An arginine on one strand of the target stands among leucines, glutamates and another arginine, in a patch of beta sheet that offers both oily and charged surface. The target is elongation factor 1-beta from a Thermoproteota archaeon, and the binder is a nanobody. Every structure and binding effect here is a computational prediction, with no experimental measurement behind it.

Target sequence: MIGMARVLSLYRILVPPEVDLDAVKGAIPSALSEIGVQILEIEEAPLAFGVTAIRILLSAPEEEGVTDRIGEALSSIEGVSSVELERESRQG

Starting nanobody: QVQLVESGGGLVQAGGSLRLSCAASRRTIILADMAWFRQAPGKEREFVAKISSFDGSTTYGDSVKGRFTISRDNAEYLVYLQMDSLKPEDTAVYYCAATYTDGSQTGPSDYQYWGQGTQVTVSS

Modelled complex:
Amino acid sequence: MIGMARVLSLYRILVPPEVDLDAVKGAIPSALSEIGVQILEIEEAPLAFGVTAIRILLSAPEEEGVTDRIGEALSSIEGVSSVELERESRQG
Amino acid sequence: QVQLVESGGGLVQAGGSLRLSCAASRRTIILADMAWFRQAPGKEREFVAKISSFDGSTTYGDSVKGRFTISRDNAEYLVYLQMDSLKPEDTAVYYCAATYTDGSQTGPSDYQYWGQGTQVTVSS
Repeated sequence: MIGMARVLSLYRILVPPEVDLDAVKGAIPSALSEIGVQILEIEEAPLAFGVTAIRILLSAPEEEGVTDRIGEALSSIEGVSSVELERESRQG
Repeated sequence: QVQLVESGGGLVQAGGSLRLSCAASRRTIILADMAWFRQAPGKEREFVAKISSFDGSTTYGDSVKGRFTISRDNAEYLVYLQMDSLKPEDTAVYYCAATYTDGSQTGPSDYQYWGQGTQVTVSS
């Protein structure tokens, strides 16, 4: 047993065109504030029909249930239409 | 969104070596699978090599296996293609590509992001 290992994870959330994208981006830090995550990067890319993807690179503790809690927190942001864990990799 | 920029292309004599670099503009690239493709005049874009973000495993096209080596430096957000024992047939524009989607990843349609390309010319 060692101290907390961390996992890099890439989440993708979708934001419909009628939703204020800047408001969603601004809500991400507070939505995740009680989960011991470090937000490393946020990037956005237009998709189709005005939908925007936001990719969020996180460093989070490798704990049981943390992925579910991140997903739930991101899903609860007003205007987010879907949340997907796109990729993950353990940090050393 | 992430942007990719290739460098290191040029003119080299047959039998020589060249190292290409691909720089990424965003940290999100460290979780992307990365590849090199090439396109010679009048030919289809050809898979050269790929490297996994998960475990660093590599795959090579048959025409370059044993001569080319793909590698990545996640701390600097770089991907490299070391090209040894170059042949005139290696003359092409070389493209760096990235995807976050799992799959076979040997076709150009499997990749979401592309650099502008860098010319490699191998003279006899």

Numbering runs sequentially along each chain, without an antibody scheme. All replacements are in the binder, and each round is compared with the current lead, initially the starting nanobody.

## Round 1: T28I

Problem: How does T28I, in CDR1, compare with the start?

Solution: It ranks about the same and is not kept. Thr28 touches target Leu10, Glu41 and Glu43 and hydrogen-bonds to Glu43. Isoleucine gives up that bond, rests against Leu10 and Arg55, and hydrogen-bonds through its backbone to Glu41. The exchange appears to balance out.

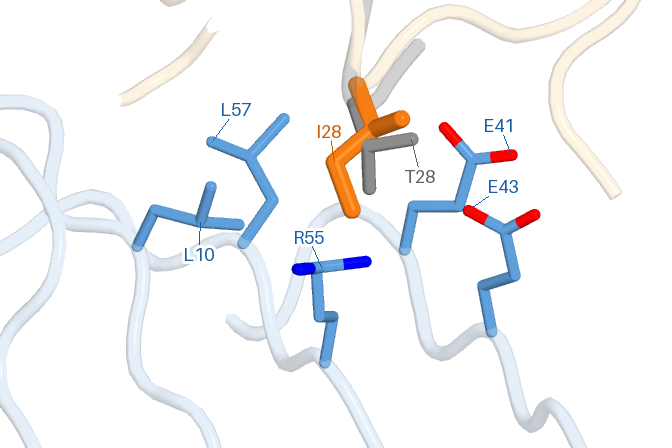
T28I near target Leu10, Glu41, Glu43 and Arg55, with the old side chain gray, the new one orange and target residues blue. Throughout, dashed lines are the polar contacts of just the one model drawn; the text counts only contacts that most of the models share.

## Round 2: Y100Q

Problem: What does Y100Q do in CDR3?

Solution: The variant ranks worse and is dropped. Tyr100 lies against target Leu10 and Arg55, with a backbone hydrogen bond to Arg87. The glutamine variant has no reliable pose, but it plausibly misses the broad ring, which suits both a leucine and an arginine's flat tip.

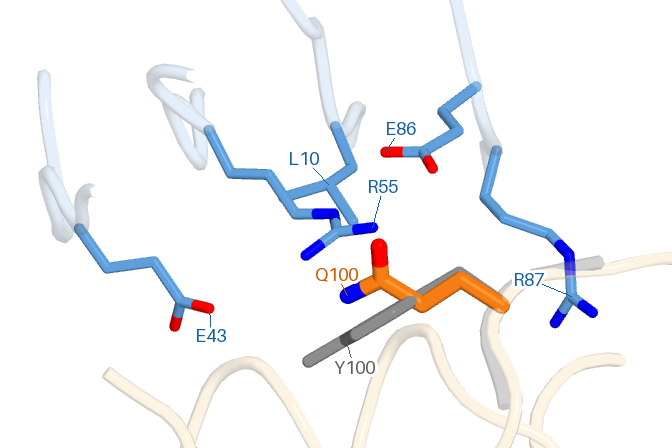
Y100Q laid onto the earlier design's pose, near target Leu10, Arg55 and Arg87.

## Round 3: F54R

Problem: How does the nanobody fare with F54R in CDR2?

Solution: It outperforms the current lead in silico and takes its place. Phe54 only grazes target Glu88 and Ser89. Arg54 sits near target Arg87, a meeting of like charges that does not explain the gain. A new salt bridge elsewhere, from binder Arg27 to target Glu41, may contribute.

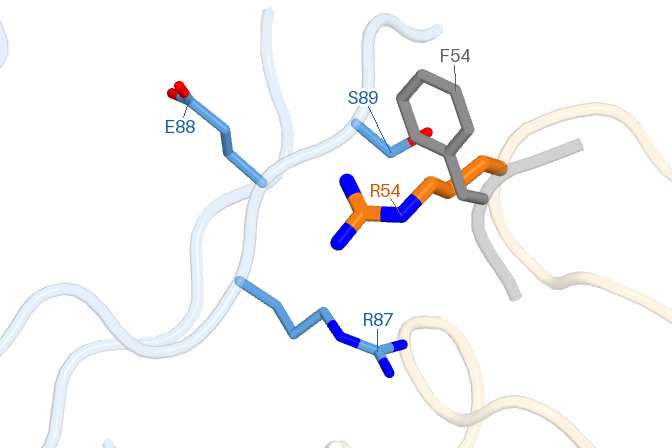
F54R beside target Arg87, Glu88 and Ser89.

## Round 4: A32L

Problem: What follows from A32L in CDR1?

Solution: This is predicted to be severely damaging and is discarded. Ala32 makes only slight contact with target Arg87, and with leucine the complex cannot be placed confidently. A larger side chain may crowd the loop that carries binder Leu31 and Asp33.

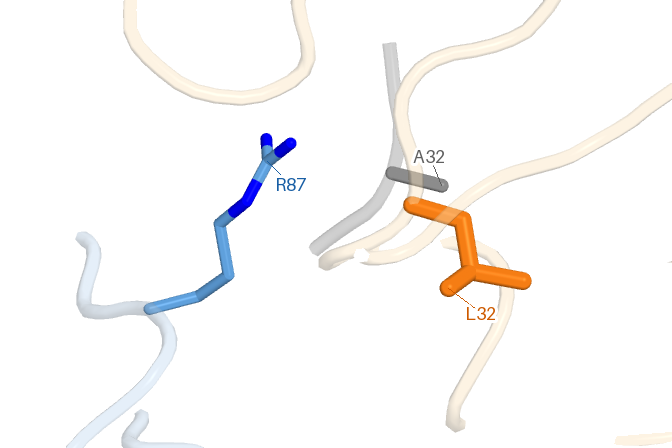
A32L beside target Arg87.

## Round 5: Q112E

Problem: What is the effect of Q112E in CDR3?

Solution: The replacement is predicted to be advantageous and joins the lead. Gln112 has no consistent contact with the target, whereas Glu112 forms a salt bridge with target Arg55. The side chains are nearly the same shape, so the added charge is the likely cause.

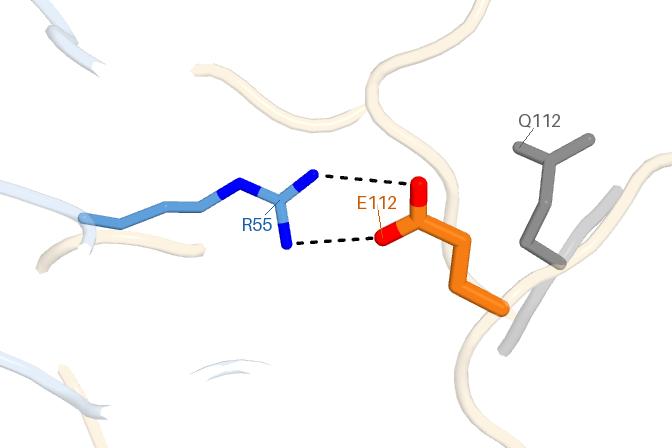
Q112E beside target Arg55.

## Round 6: R26N and T99E

Problem: How do R26N in CDR1 and T99E in CDR3 fare together?

Solution: The pair ranks far worse, and no dependable pose emerges, so the lead stands. Asparagine lacks the charge for Arg26's salt bridge with target Glu41. Thr99 only brushes target Arg87, and glutamate might not fit in its place. Either change could be responsible.

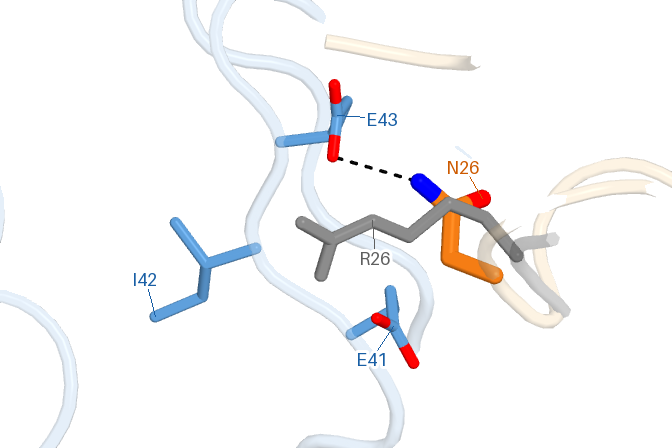
R26N near target Glu41, Ile42 and Glu43.

## Round 7: L31W

Problem: What happens with L31W in CDR1?

Solution: The variant is expected to be a much weaker binder and is set aside. Leu31 nestles among target Leu8, Ser9, Leu10, Leu57 and Arg87, and its backbone hydrogen-bonds to Arg87. Tryptophan leaves the pose uncertain, probably because its rigid rings do not fit a space that suits leucine.

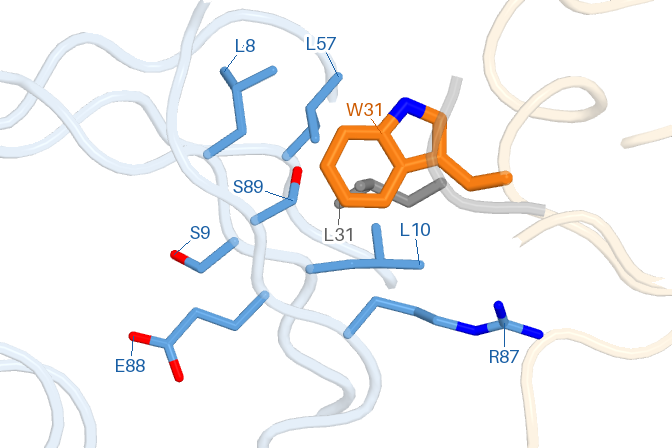
L31W among target Leu8, Ser9, Leu10, Leu57 and Arg87.

## Round 8: D33L and Y100K

Problem: How does D33L in CDR1 perform with Y100K in CDR3?

Solution: The combination underperforms badly in silico and is dropped. Leucine cannot replace Asp33's salt bridge with target Arg87, and lysine puts a positive charge where Tyr100 lay against target Leu10 and Arg55. Both are plausible costs, though neither is isolated and the variant has no trustworthy pose.

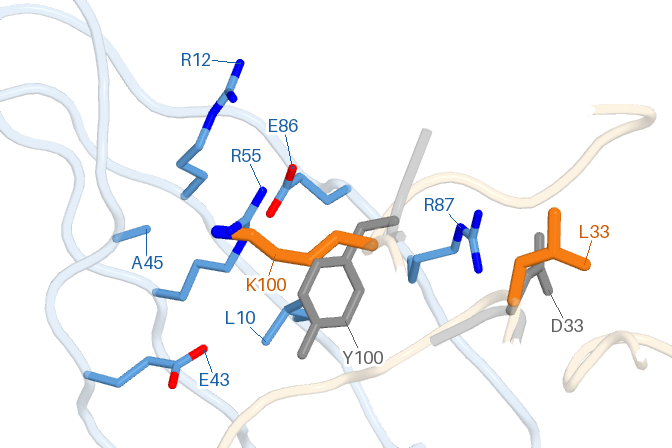
D33L and Y100K laid onto the earlier design's pose, near target Leu10, Arg55 and Arg87.

## Round 9: D33Y and D102S

Problem: Where do D33Y in CDR1 and D102S in CDR3 leave the design?

Solution: It ranks far worse, and neither replacement is kept. In the lead, both aspartates form salt bridges with target Arg87. With neutral residues in their places, no convincing pose is found. This suggests that the arginine needs acidic partners, without showing which matters more.

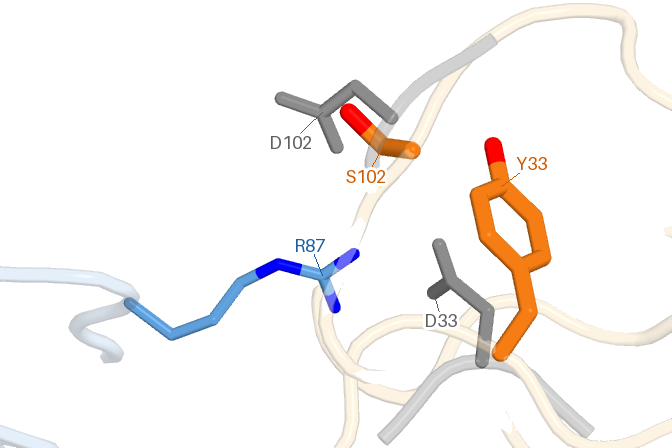
D33Y and D102S laid onto the earlier design's pose, beside target Arg87.

## Round 10: A32D

Problem: What does A32D do in CDR1?

Solution: It is predicted to be highly damaging and is discarded. An acid might seem suited to target Arg87, which Ala32 grazes, yet the pose becomes unreliable. Since both leucine and aspartate fare badly here, limited room is a likelier explanation than polarity.

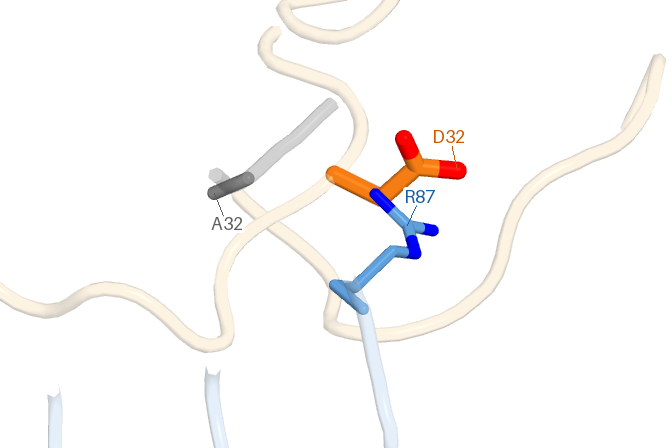
A32D laid onto the earlier design's pose, beside target Arg87.

## Round 11: T28I and I29L

Problem: How do T28I and I29L, neighbours in CDR1, fare together?

Solution: They rank better, and both enter the lead. Ile28 trades threonine's hydrogen bond to target Glu43 for a backbone bond to Glu41, and packs against Leu10, Glu43, Arg55 and Leu57. Binder residue 29 has no lasting target contact before or after. Binder Arg26 gains a salt bridge with target Glu43, and binder Arg27 a backbone hydrogen bond to Glu41. T28I alone was neutral in an earlier background, so Leu29 may help the loop settle, but it is never tested alone.

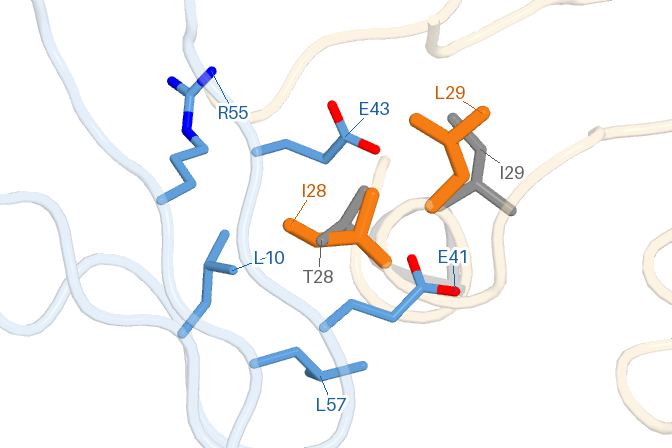
T28I and I29L near target Leu10, Glu41, Glu43, Arg55 and Leu57.

## Round 12: T99Y

Problem: What is the effect of T99Y in CDR3?

Solution: A much weaker binder is expected, so Thr99 stays. Either side chain merely skims target Arg87. Binder Arg26 gains a hydrogen bond to the backbone of target Ile42, while binder Ile28 loses touch with target Leu57. These small shifts do not account for so large a drop.

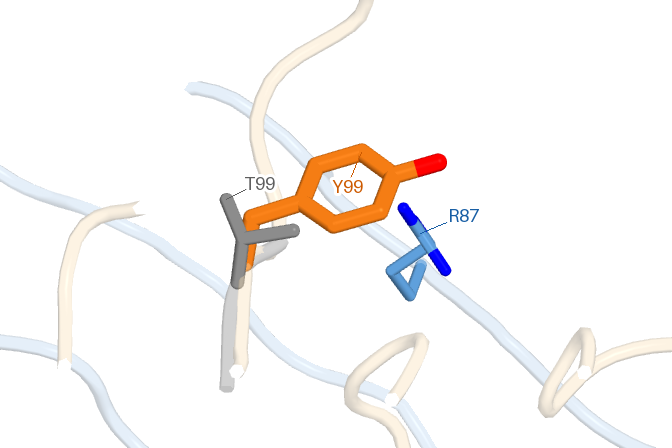
T99Y beside target Arg87.

## Round 13: R27Y

Problem: How does R27Y, in CDR1, compare with the current lead?

Solution: It underperforms in silico and is not kept. Arg27 lies along target Leu40 and Glu41, hydrogen-bonds with both and forms a salt bridge with Glu41. Tyrosine instead packs against target Leu8, Leu40 and Leu57. Binder Arg26 also loses its salt bridges to target Glu41 and Glu43, and binder Val2 leaves Glu43. New contacts from binder Tyr100 to target Arg87 and binder Tyr113 to Glu43 apparently cannot repay the lost charge pairing.

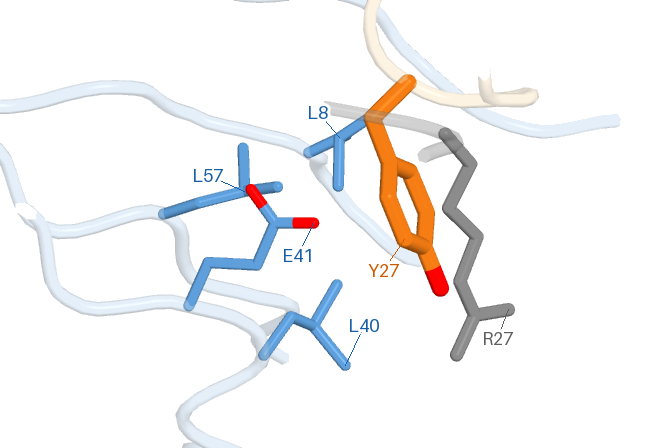
R27Y near target Leu8, Leu40, Glu41 and Leu57, with the old binder laid onto the new pose.

## Round 14: S53D and T99S

Problem: What comes of S53D in CDR2 with T99S in CDR3?

Solution: The variant ranks worse, leaving the lead unchanged. Ser53 hydrogen-bonds to target Arg87, while Asp53 only brushes Arg87 and Ser89, forming no salt bridge. Binder residue 99 stays marginal, and binder Ile28 slips off target Leu57. The cost cannot be assigned to either replacement.

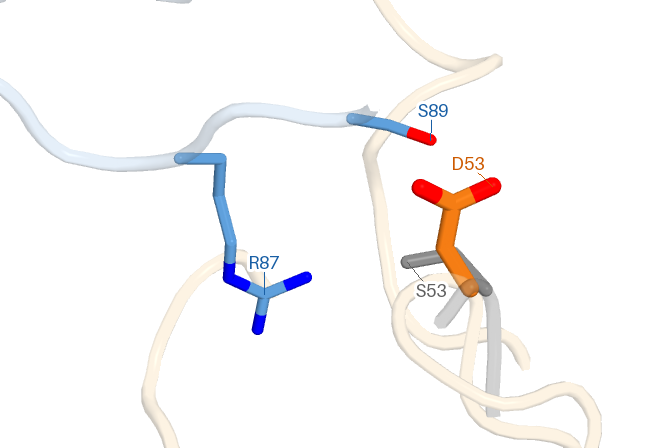
S53D beside target Arg87 and Ser89.

## Round 15: S52D and S53A

Problem: How do S52D and S53A perform together in CDR2?

Solution: This variant is expected to be a stronger binder and becomes the lead. Binder residue 52 makes no regular target contact in either form, and Ala53 gives up serine's hydrogen bond to target Arg87. Binder Arg54 now packs against Arg87, and binder Arg26 hydrogen-bonds to target Ile42's backbone, though binder Ile28 leaves target Leu57. The serine's bond thus seems dispensable in this pairing. Asp52 may help offset nearby positive charge, but its role is not isolated.

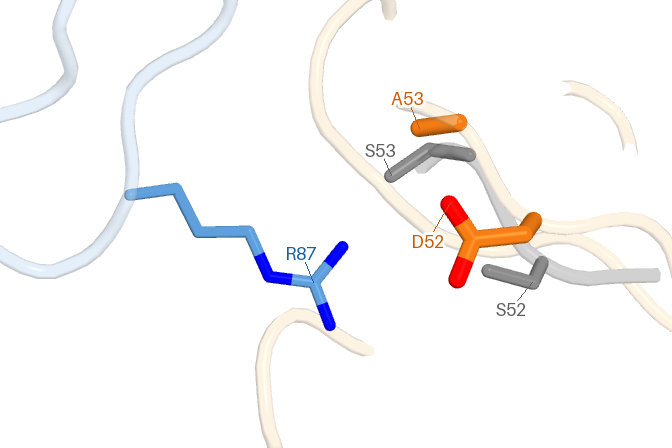
S52D and S53A near target Arg87.

## Round 16: L31V and Y100Q

Problem: What happens with L31V in CDR1 and Y100Q in CDR3?

Solution: They rank far worse and are dropped. Val31 still touches target Leu8, Leu10 and Leu57 but no longer packs against Ser9 or Arg87. Gln100 keeps target Leu10 and Arg55 but loses the packing that Tyr100 now has with Arg87, and binder Arg54 loses its own. Both backbone hydrogen bonds to Arg87 survive, suggesting that side-chain enclosure matters too. Y100Q ranked worse alone, so valine's share is unclear.

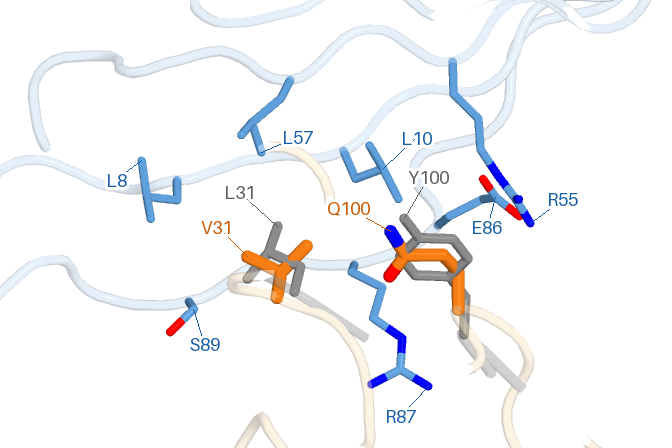
L31V and Y100Q near target Leu8, Leu10, Arg55, Leu57 and Arg87.

## Round 17: T106V and S109G

Problem: What do T106V and S109G do in CDR3?

Solution: The pair is predicted to be tolerated, with no clear gain, and is not adopted. Neither position engages the target steadily before or after, which probably explains why removing their hydroxyl groups matters little.

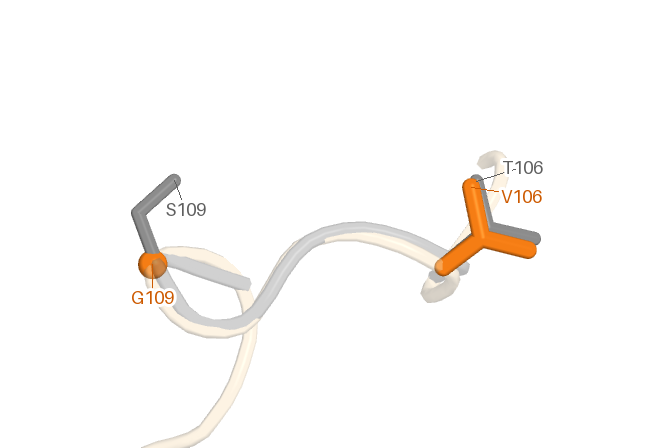
T106V and S109G, with no target residue close enough to draw.

## Round 18: I28N and L31I

Problem: How does CDR1 respond to I28N with L31I?

Solution: The variant falls far behind the current lead in silico and is discarded. Asparagine brings a polar amide to where Ile28 rests on target Leu10 and Arg55. Isoleucine branches nearer the backbone than Leu31 and may fit poorly among target Leu8, Leu10 and Leu57. With no secure pose and both changes made together, these remain inferences.

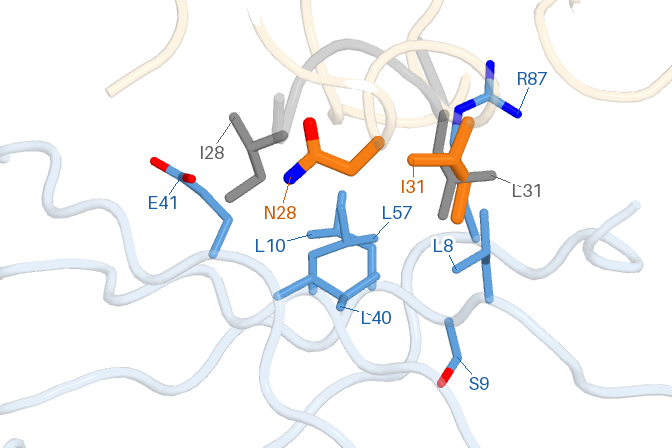
I28N and L31I near target Leu8, Leu10, Glu41, Leu57 and Arg87.

## Round 19: S104D

Problem: What is the effect of S104D in CDR3?

Solution: The ranking is essentially unchanged, and Ser104 stays. Neither serine nor aspartate holds a contact with the target, so the added charge appears to have no partner there.

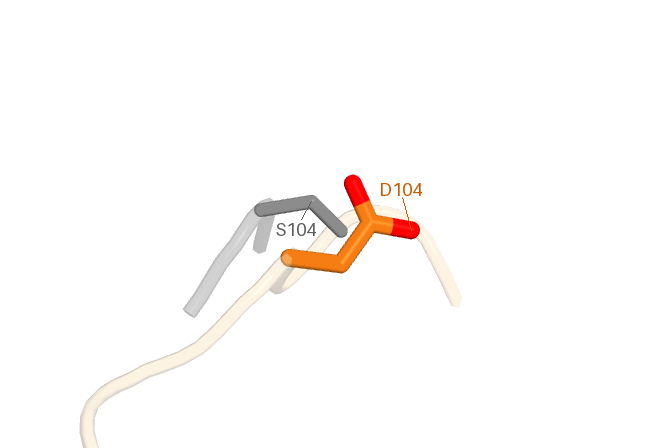
S104D, with no target residue close enough to draw.

## What the target wants

The best design overall is the lead from round 15, carrying T28I, I29L, S52D, S53A, F54R and Q112E. It ranks far better than the start, and its predicted interface is moderately confident.

Final nanobody: QVQLVESGGGLVQAGGSLRLSCAASRRILILADMAWFRQAPGKEREFVAKIDARDGSTTYGDSVKGRFTISRDNAEYLVYLQMDSLKPEDTAVYYCAATYTDGSQTGPSDYEYWGQGTQVTVSS

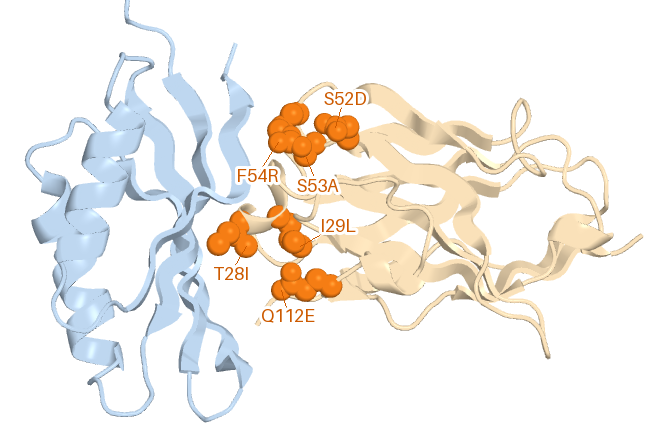
The final complex, with the target pale blue, the binder pale orange and side chains that differ from the start as orange spheres.

The predictions favor a closely fitted hydrophobic centre. Binder Leu31 sits on target Leu8, Leu10 and Leu57, flanked by binder Ile30 on Leu8 and by binder Ile28 and the aromatic Tyr100 on Leu10 and Arg55.

Around that centre they favor matched charges. Target Arg87 takes salt bridges from binder Asp33 and Asp102, along with packing and backbone hydrogen bonds from binder Leu31 and Tyr100. Binder Arg54 is accommodated beside it despite the like charge. Target Arg55 pairs with the acidic binder Glu112 and hydrogen-bonds to binder Tyr113. The strand from target Leu40 to Glu43 suits arginines at binder positions 26 and 27.

The models argue against enlarging binder Ala32, putting bulky aromatics at 31 or 99, giving up the ring at 100, or removing the charges that face target Arg87 and Glu41. Extra acids appear most useful where they reach a partner, and the replacements tried at binder positions 104, 106 and 109, which have no steady target contact, make little predicted difference.